# An antibody Fv against a Photobacterium KTSC domain

The binder covered a small, aromatic-rich helical surface and the neighbouring strands and loops of its target, a KTSC domain-containing protein from Photobacterium. Binding was never measured, and every structure and outcome here is a computed prediction.

Target sequence: MINWITVESNSIRKVGYNETKNELYVDMGQRQPYCVFSEVSKYAFYHFASAESIEDHFNSHIKPVYSQVIV

Starting design: VH: QVQLQQSGPRLVRPSQTLSLTCAISGDSVTSSRIAWSWIRQSPSRGLEWLGRTLYLLKWFNDYAVSVKSRITVNPDTSRNQFTLQLNSVTPEDTALYYCAREVLIAKSFILDYWGQGTLVTVSS VL: QSALTQPASVSGSPGQSITISCTGTSSDSKYMDTVTWYQQHPDKAPKVLLYYVSERASGVSSRFSGSKSGNTASLTISGLQAEDQADYHCSSQPGNDPPVFGGGTKLTVL

Predicted starting complex, target first:
């Protein structure tokens, strides 16, 4: 099951975590499939969800670090 | 300066609920990038992480597999504290119980402030 | 049973260097990148010494150092002193699993 948090961001609507699959979900809110990142620990999700800027953290610490699952 | 003060009964009968409270000063139970954890220590099992509560726009709880059917960790924002409840205790739950502040950073597990410890004995 | 194995005890004389090992049971050595070391004096709560294998916590003497090789993290105490006599615990966060502690090592200073 995906645990979702609604965030305050211009480009990201919500972030979610699937504990069973260790997958991070990012909703870009453009009628697109979610961005899904593999091998993301629960700690990395907590760190991301607590960031002062969700957009800055995504671009600096998620997108360049984790492999995106292609849907 | 962060301080954690524990309270609760030291003797609990088998099958009852073990309840402990950890009062926080110098920090907030809702602090960003912080989780609030319970750990216990016994001669047979050493140190054992039990669970945590944390606030990330909503409350999250994580529990060790060994106790997750019996444990609840609850925050109390009005009193700036958090509690441990462990149901259906047996003598194997006899241990020294600690609360601790867990710093949330990527790929790390750090307990930087600890309570004073409460020795809880489970016996008839 | 701990997923991290430590020797039950280690001893040394003042001025010597000693090393305490912490070995994981996982074949994936990157789980050992999260190792934190704690010092615990009798009747006291543990105190963090090192995190991320080798980073010293604030106020911790440079006599304490850490390293990792494969599936084993090591805590080294140089210039051993009487106040170093304590229990030492390692811990790690293996992915999404709950944090784990080693069984602990009692250091005796002779």
């Amino acid at each position: 099951m995906i645990n979702w948090i609604t965030v305050e961001s211009n480009s990201i609507r919500k972030v979610g975590y699937n504990e069973t699959k260790n997958e991070l979900y990012v909703d870009m809110g453009q009628r697109q499939p979610y961005c899904v990142f593999s091998e993301v620990s629960k700690y990395a999700f907590y760190h991301f969800a607590s960031a002062e800027s969700i957009e800055d953290h995504f671009n600096s610490h998620i997108k360049p670090v984790y492999s995106q699952v292609i849907v | 300066q962060v301080q954690l003060q524990q309270s609760g009964p030291r003797l609990v009968r088998p099958s009852q609920t073990l309840s402990l409270t950890c009062a926080i000063s110098g920090d907030s139970v809702t602090s960003s990038r912080i989780a609030w954890s319970w750990i216990r220590q016994s001669p047979s099992r050493g140190l054992e992480w039990l669970g945590r509560t944390l606030y990330l726009l909503k409350w999250f709880n994580d529990y060790a597999v060994s106790v997750k059917s019996r444990i609840t960790v609850n925050p109390d924002t009005s009193r700036n504290q958090f509690t441990l409840q462990l149901n259906s205790v047996t003598p194997e739950d006899t241990a020294l119980y600690y609360c601790a502040r867990e710093v949330l950073i990527a790929k790390s597990f750090i307990l930087d402030y600890w309570g004073q410890g409460t020795l809880v004995t489970v016996s008839s | 049973q701990s997923a991290l194995t430590q020797p039950a005890s280690v001893s040394g004389s003042p001025g010597q260097s000693i090393t305490i090992s912490c070995t994981g049971t996982s074949s994936d050595s990157k789980y050992m990148d999260t190792v934190t070391w704690y010092q615990q004096h009798p009747d006291k709560a543990p105190k963090v010494l090192l995190y991320y294998v080798s980073e010293r916590a604030s106020g911790v003497s440079s006599r304490f150092s850490g390293s990792k090789s494969g599936n084993t993290a090591s805590l080294t105490i140089s210039g051993l002193q009487a106040e170093d006599q304590a229990d030492y615990h390692c811990s790690s966060q293996p992915g999404n699993d709950p944090p784990v502690f080693g069984g602990g090592t009692k250091l005796t200073v002779l």

Binder residues are marked HC (heavy chain) or LC (light chain), and unmarked residues are the target's. Numbering is sequential along each chain.

In the starting design, which was the first working design, CDR-H2 lay over helical Tyr46 and strand residue Ile5. Both chains met Tyr43, and framework residue HC Asp62 formed a salt bridge with Lys42.

## HC S32T/LC K30G

HC S32T/LC K30G likely made a poorer binder than the working design. HC Ser32 in CDR-H1 had only grazed Ser50, and LC Lys30 in CDR-L1 had made no lasting contact. The variant could not be placed reliably, and these sparse contacts did not explain why.

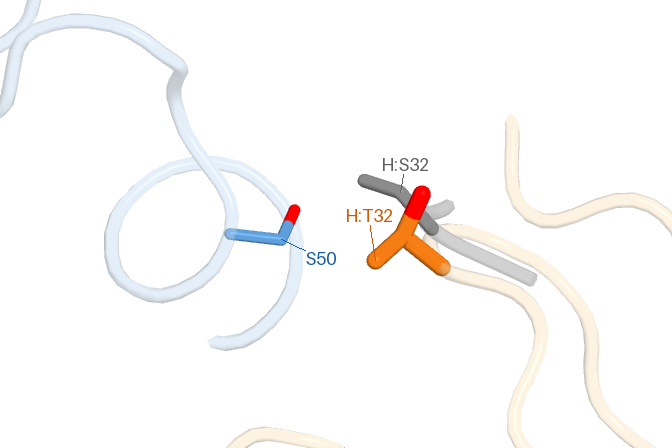
HC S32T beside Ser50, with the old side chain gray, the new one orange and the target blue. Only one of the repeated predictions is pictured each time, with dashes for its possible hydrogen bonds; some don't hold up in repeat predictions, and the text doesn't count them.

## LC N96K

With LC N96K in place, predicted binding was weaker. LC Asn96 in CDR-L3 had hydrogen-bonded to Tyr17, Asn22 and the Lys42 backbone. No dependable pose emerged, but lysine was plausibly too long for that network and brought positive charge near Lys42.

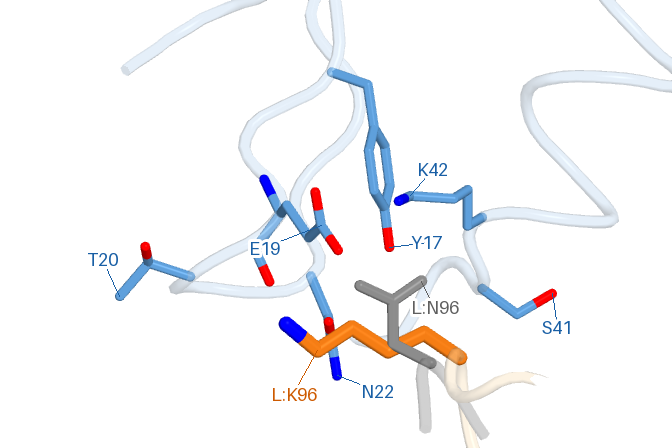
LC N96K laid onto the earlier pose, near Tyr17, Asn22 and Lys42.

## LC N96D

Carrying LC N96D, the modelled complex appeared as stable as the working design. In a shifted pose, aspartate lost the bonds to Tyr17 and Asn22, kept the one to the Lys42 backbone and rested against Ser41. Compact, polar shape may have mattered more than the full network.

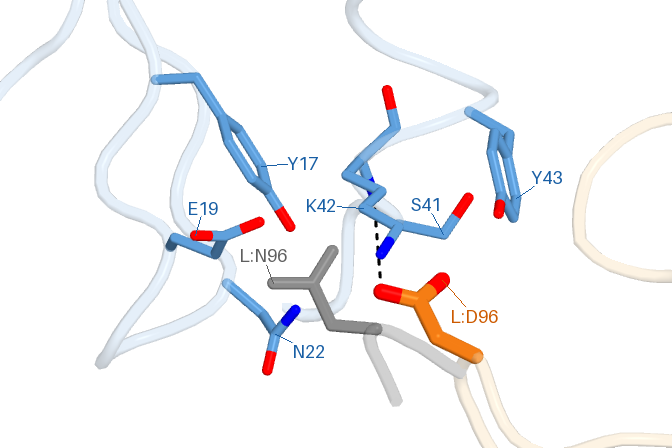
LC N96D with Tyr17, Asn22, Ser41 and Lys42.

## HC L56Y

HC L56Y was predicted to give a far poorer binder. HC Leu56 in CDR-H2 had sat against Tyr46 and Ser50, one helical turn apart. The variant's placement was uncertain, perhaps because an aromatic ring was too bulky there.

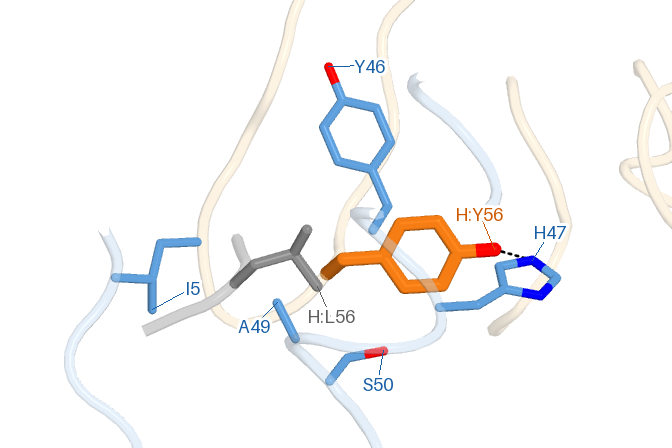
HC L56Y with Tyr46, Ala49 and Ser50.

## HC L54M

With HC L54M, computed binding was about the same. HC Leu54 in CDR-H2 had leaned on Tyr46, whereas methionine merely brushed Tyr43. The pose moved, and a new hydrogen bond from HC Asp62 to Tyr43 may have offset lost CDR-H2 packing. The mutation was not kept.

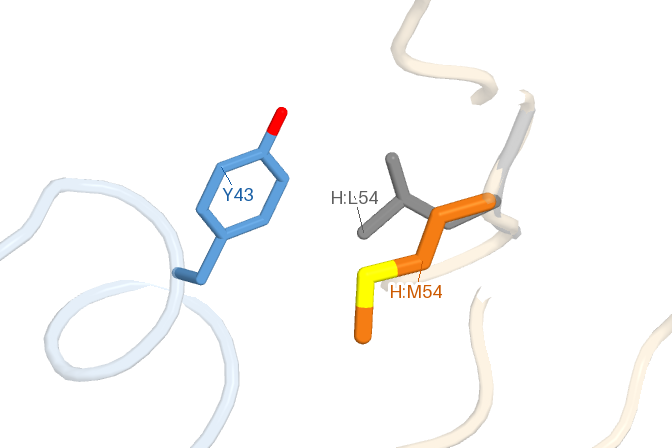
HC L54M near Tyr43, with the old binder laid onto the new pose.

## HC R52L/L56Y

Carrying HC R52L/L56Y, the predicted complex appeared far less stable and had no well-defined arrangement. HC Arg52 in CDR-H2 had packed against Tyr43 and made a hydrogen bond to it that leucine cannot supply. HC L56Y was already very damaging alone, so the cost of losing arginine remained unknown.

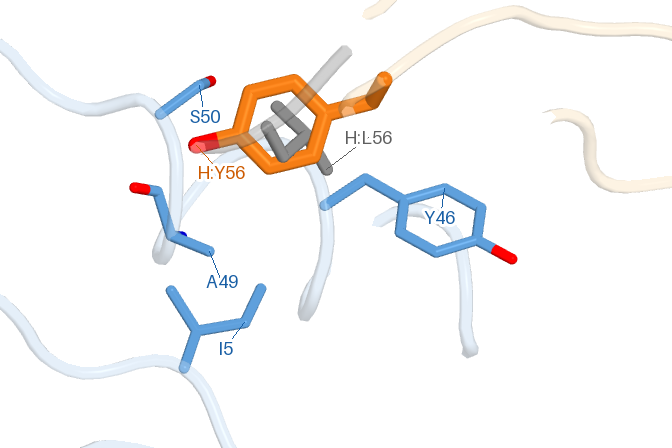
HC L56Y from this pair, with Ile5, Tyr46, Ala49 and Ser50.

## LC G95T

LC G95T left the binder likely on par with the working design. This CDR-L3 glycine had skimmed Ser41, while threonine lay against Asn22, Glu39 and Ser41. The pose shifted and CDR-H2 exchanged partners, possibly cancelling any benefit from the added packing.

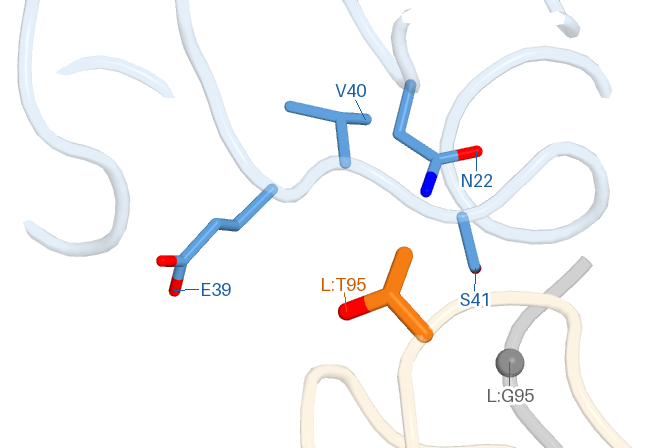
LC G95T with Asn22, Glu39 and Ser41.

## HC R52W/L56N

With HC R52W/L56N, predicted binding was far weaker, and no reliable pose was found. Tryptophan put a rigid ring where arginine had bonded to Tyr43, and asparagine replaced the nonpolar contact with Tyr46 and Ser50. Either could have been responsible.

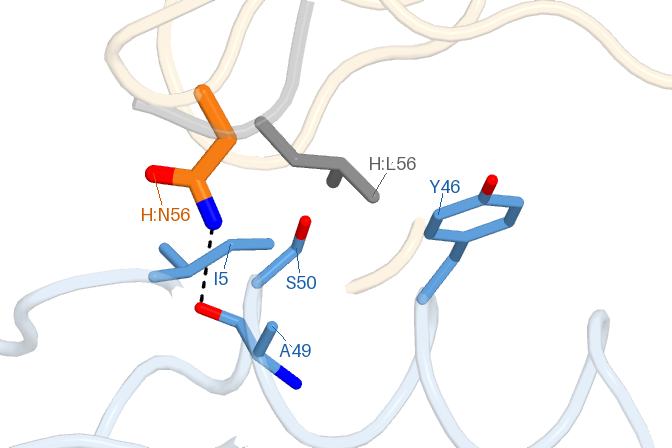
HC L56N with Tyr46, Ala49 and Ser50.

## HC L104Q/LC G95L

Carrying HC L104Q/LC G95L, the modelled complex appeared about as stable as the working design. HC Leu104 in CDR-H3 had packed against Tyr43, but glutamine made only glancing contact with the helix. In the altered pose, LC Leu95 covered Asn22 and Glu39 through Ser41. A loss and a gain may have balanced, and neither mutation was retained.

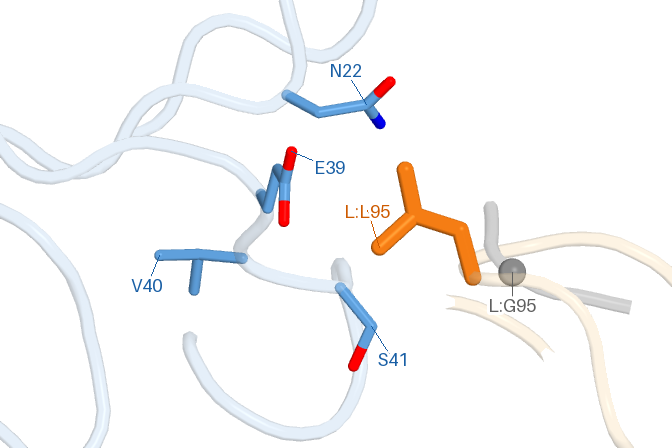
LC G95L with Asn22, Glu39, Val40 and Ser41.

## HC S32T/L56N

HC S32T/L56N was expected to make a far poorer binder, and its position on the target was unresolved. Both mutations had appeared in unfavorable pairs, never alone. Losing leucine's packing against Tyr46 and Ser50 seemed the likelier cause, since HC Ser32 had hardly reached the target.

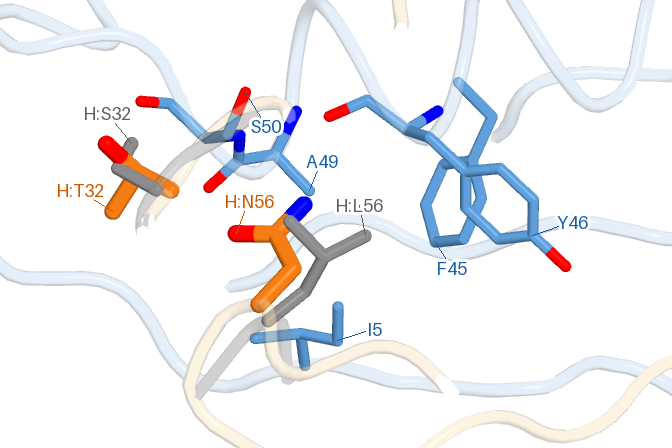
HC S32T/L56N laid onto the earlier pose, near Tyr46, Ala49 and Ser50.

## HC K107D

With HC K107D in place, predicted binding was far stronger. HC Lys107 in CDR-H3 had held no steady contact, whereas aspartate nestled against Tyr43 and Ala44 and hydrogen-bonded to His47. Elsewhere, HC Arg33 gained a hydrogen bond to Ser50, HC Leu104 met His47, and HC Phe109 met Tyr43.

A short hydrogen-bond acceptor probably suited His47 better than a long, positive side chain, letting the loop settle onto the helix. This variant replaced the start as the working design.

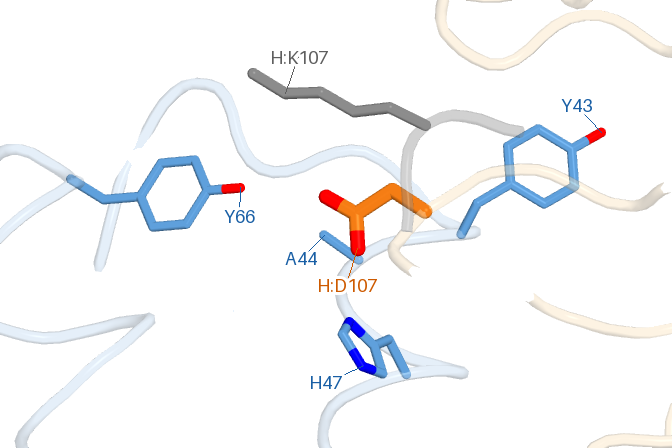
HC K107D near Tyr43, Ala44 and His47, with the old binder laid onto the new pose.

## HC L56I

Carrying HC L56I, the computed complex appeared more stable, and the mutation was carried forward. Isoleucine kept leucine's contacts with Tyr46 and Ser50 and added Ala49. Branching nearer the backbone apparently fitted this patch better, without tyrosine's bulk or asparagine's polarity.

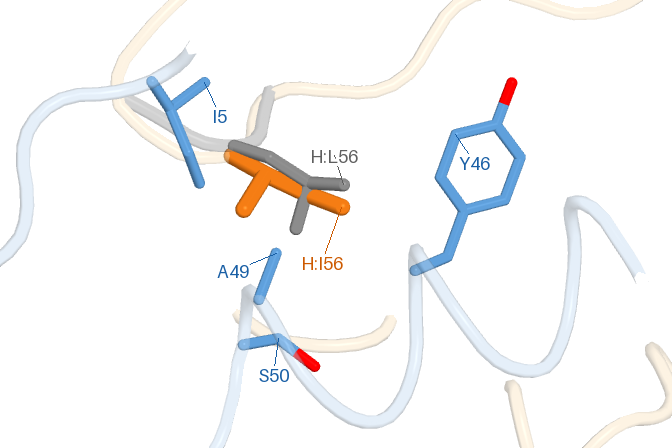
HC L56I with Tyr46, Ala49 and Ser50.

## LC P98N

LC P98N gave a binder likely on par with the working design. Proline in CDR-L3 had only brushed Tyr43, while asparagine hydrogen-bonded to Lys42 and Tyr43. Those bonds may have merely repaid the cost of shedding water and loosening the loop. The working design kept proline.

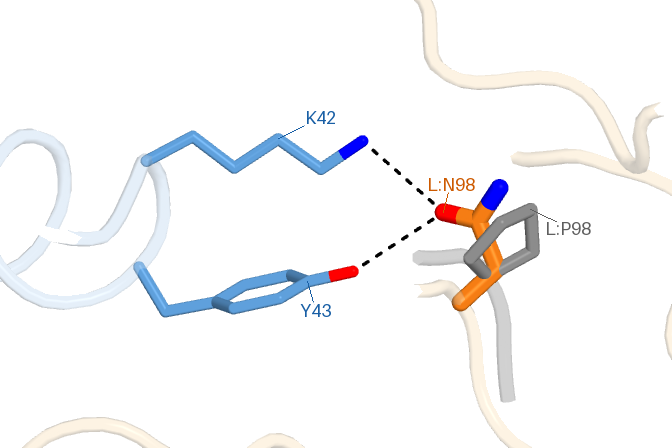
LC P98N with Lys42 and Tyr43.

## HC F60V

With HC F60V, modelled binding was far weaker. HC Phe60 in CDR-H2 had bridged Asn3 and Ile5 on the strand to Phe45 and Tyr46 on the helix, but valine reached only Tyr46. HC Asp107 also lost its hold on Tyr43 and His47, suggesting that the ring helped seat the wider interface.

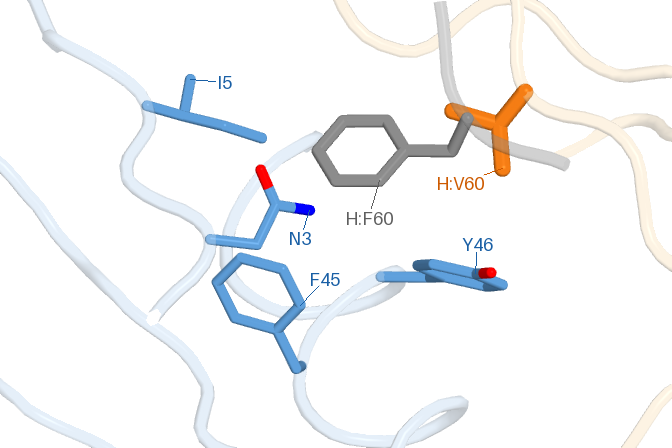
HC F60V with Asn3, Ile5, Phe45 and Tyr46.

## LC Q93H/N96Y

Carrying LC Q93H/N96Y, the predicted complex appeared less stable. Histidine lost the packing that LC Gln93 had made with Tyr43. LC Tyr96 left asparagine's polar site to lie against Tyr43, Tyr46 and His47 and bond to Ser50, while HC Arg33 lost its bonds to His47. The ring may not have fitted the original site, though neither mutation was tested alone.

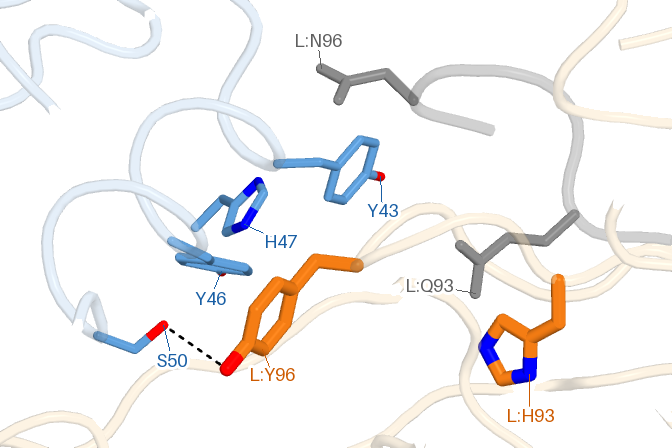
LC Q93H/N96Y near Tyr43, Tyr46, His47 and Ser50, with the old binder laid onto the new pose.

## HC L57S/LC P98N

HC L57S/LC P98N likely made a better binder, and both mutations entered the working design. HC Ser57 in CDR-H2 touched Ile5 as leucine had, LC Asn98 again bonded to Lys42 and Tyr43, and HC Lys58 gained a hydrogen bond to Asn3.

Because LC P98N alone had been neutral, the gain seemed to need serine, by itself or in combination. The contacts did not establish why, as the Asn3 bond had also appeared in poorer variants.

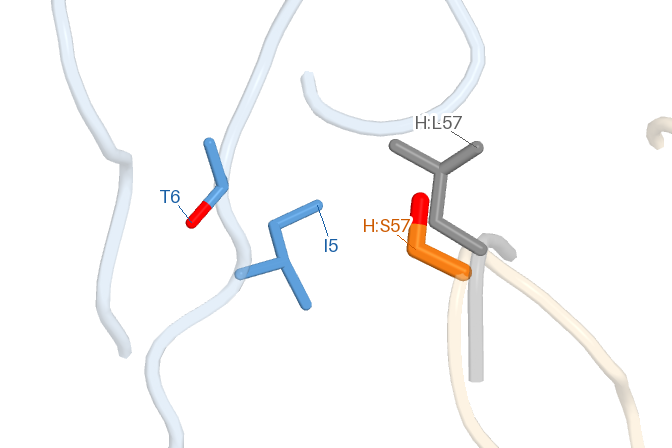
HC L57S with Ile5 and Thr6.

## HC F60Y

With HC F60Y in place, predicted binding was weaker than for the working design. Tyrosine preserved the packing against Phe45 and Tyr46 but lost Ile5. Keeping a ring probably limited the damage relative to valine, while the hydroxyl seemed ill suited to this largely nonpolar junction.

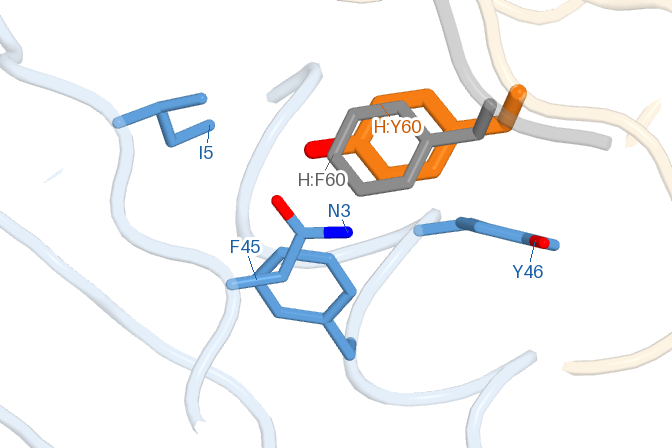
HC F60Y with Ile5, Phe45 and Tyr46.

## HC L56I/L57S/K107D with LC P98N

The best design overall carried these four mutations. It was predicted to bind far better than the start, with a confidently modelled interface.

Final design: VH: QVQLQQSGPRLVRPSQTLSLTCAISGDSVTSSRIAWSWIRQSPSRGLEWLGRTLYISKWFNDYAVSVKSRITVNPDTSRNQFTLQLNSVTPEDTALYYCAREVLIADSFILDYWGQGTLVTVSS VL: QSALTQPASVSGSPGQSITISCTGTSSDSKYMDTVTWYQQHPDKAPKVLLYYVSERASGVSSRFSGSKSGNTASLTISGLQAEDQADYHCSSQPGNDNPVFGGGTKLTVL

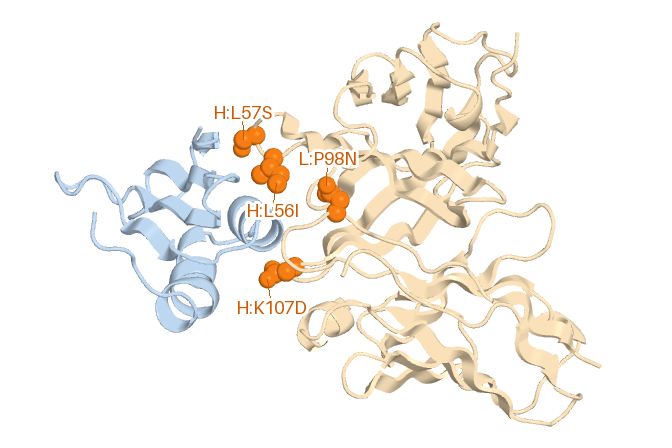
The whole final complex, with the target pale blue, the binder pale orange and the side chains changed from the start as orange spheres.

## What this target wants from a binder

The predictions favored close coverage of the helix from Lys42 to Ser50. The largest gain came from a short acceptor, HC Asp107, facing His47, with HC Leu104 and HC Phe109 packing alongside. In CDR-H2, they preferred a compact, branched hydrophobe at HC 56 and phenylalanine at HC 60 to span strand and helix.

Around Lys42, they favored a small polar residue at LC 96, either asparagine or aspartate. HC Ser57 and LC Asn98 helped as a pair. The HC Asp62 salt bridge remained in the final design, but its contribution was never tested.

The predictions argued against tyrosine at HC 56, valine or tyrosine at HC 60, and lysine at LC 96 or HC 107. Asparagine at HC 56, tyrosine at LC 96 and replacements for HC Arg52 fared poorly too, though they were tried only in pairs. Extra packing at LC 95 brought no predicted gain, so fit against the helix appeared to matter more than added contact at the rim.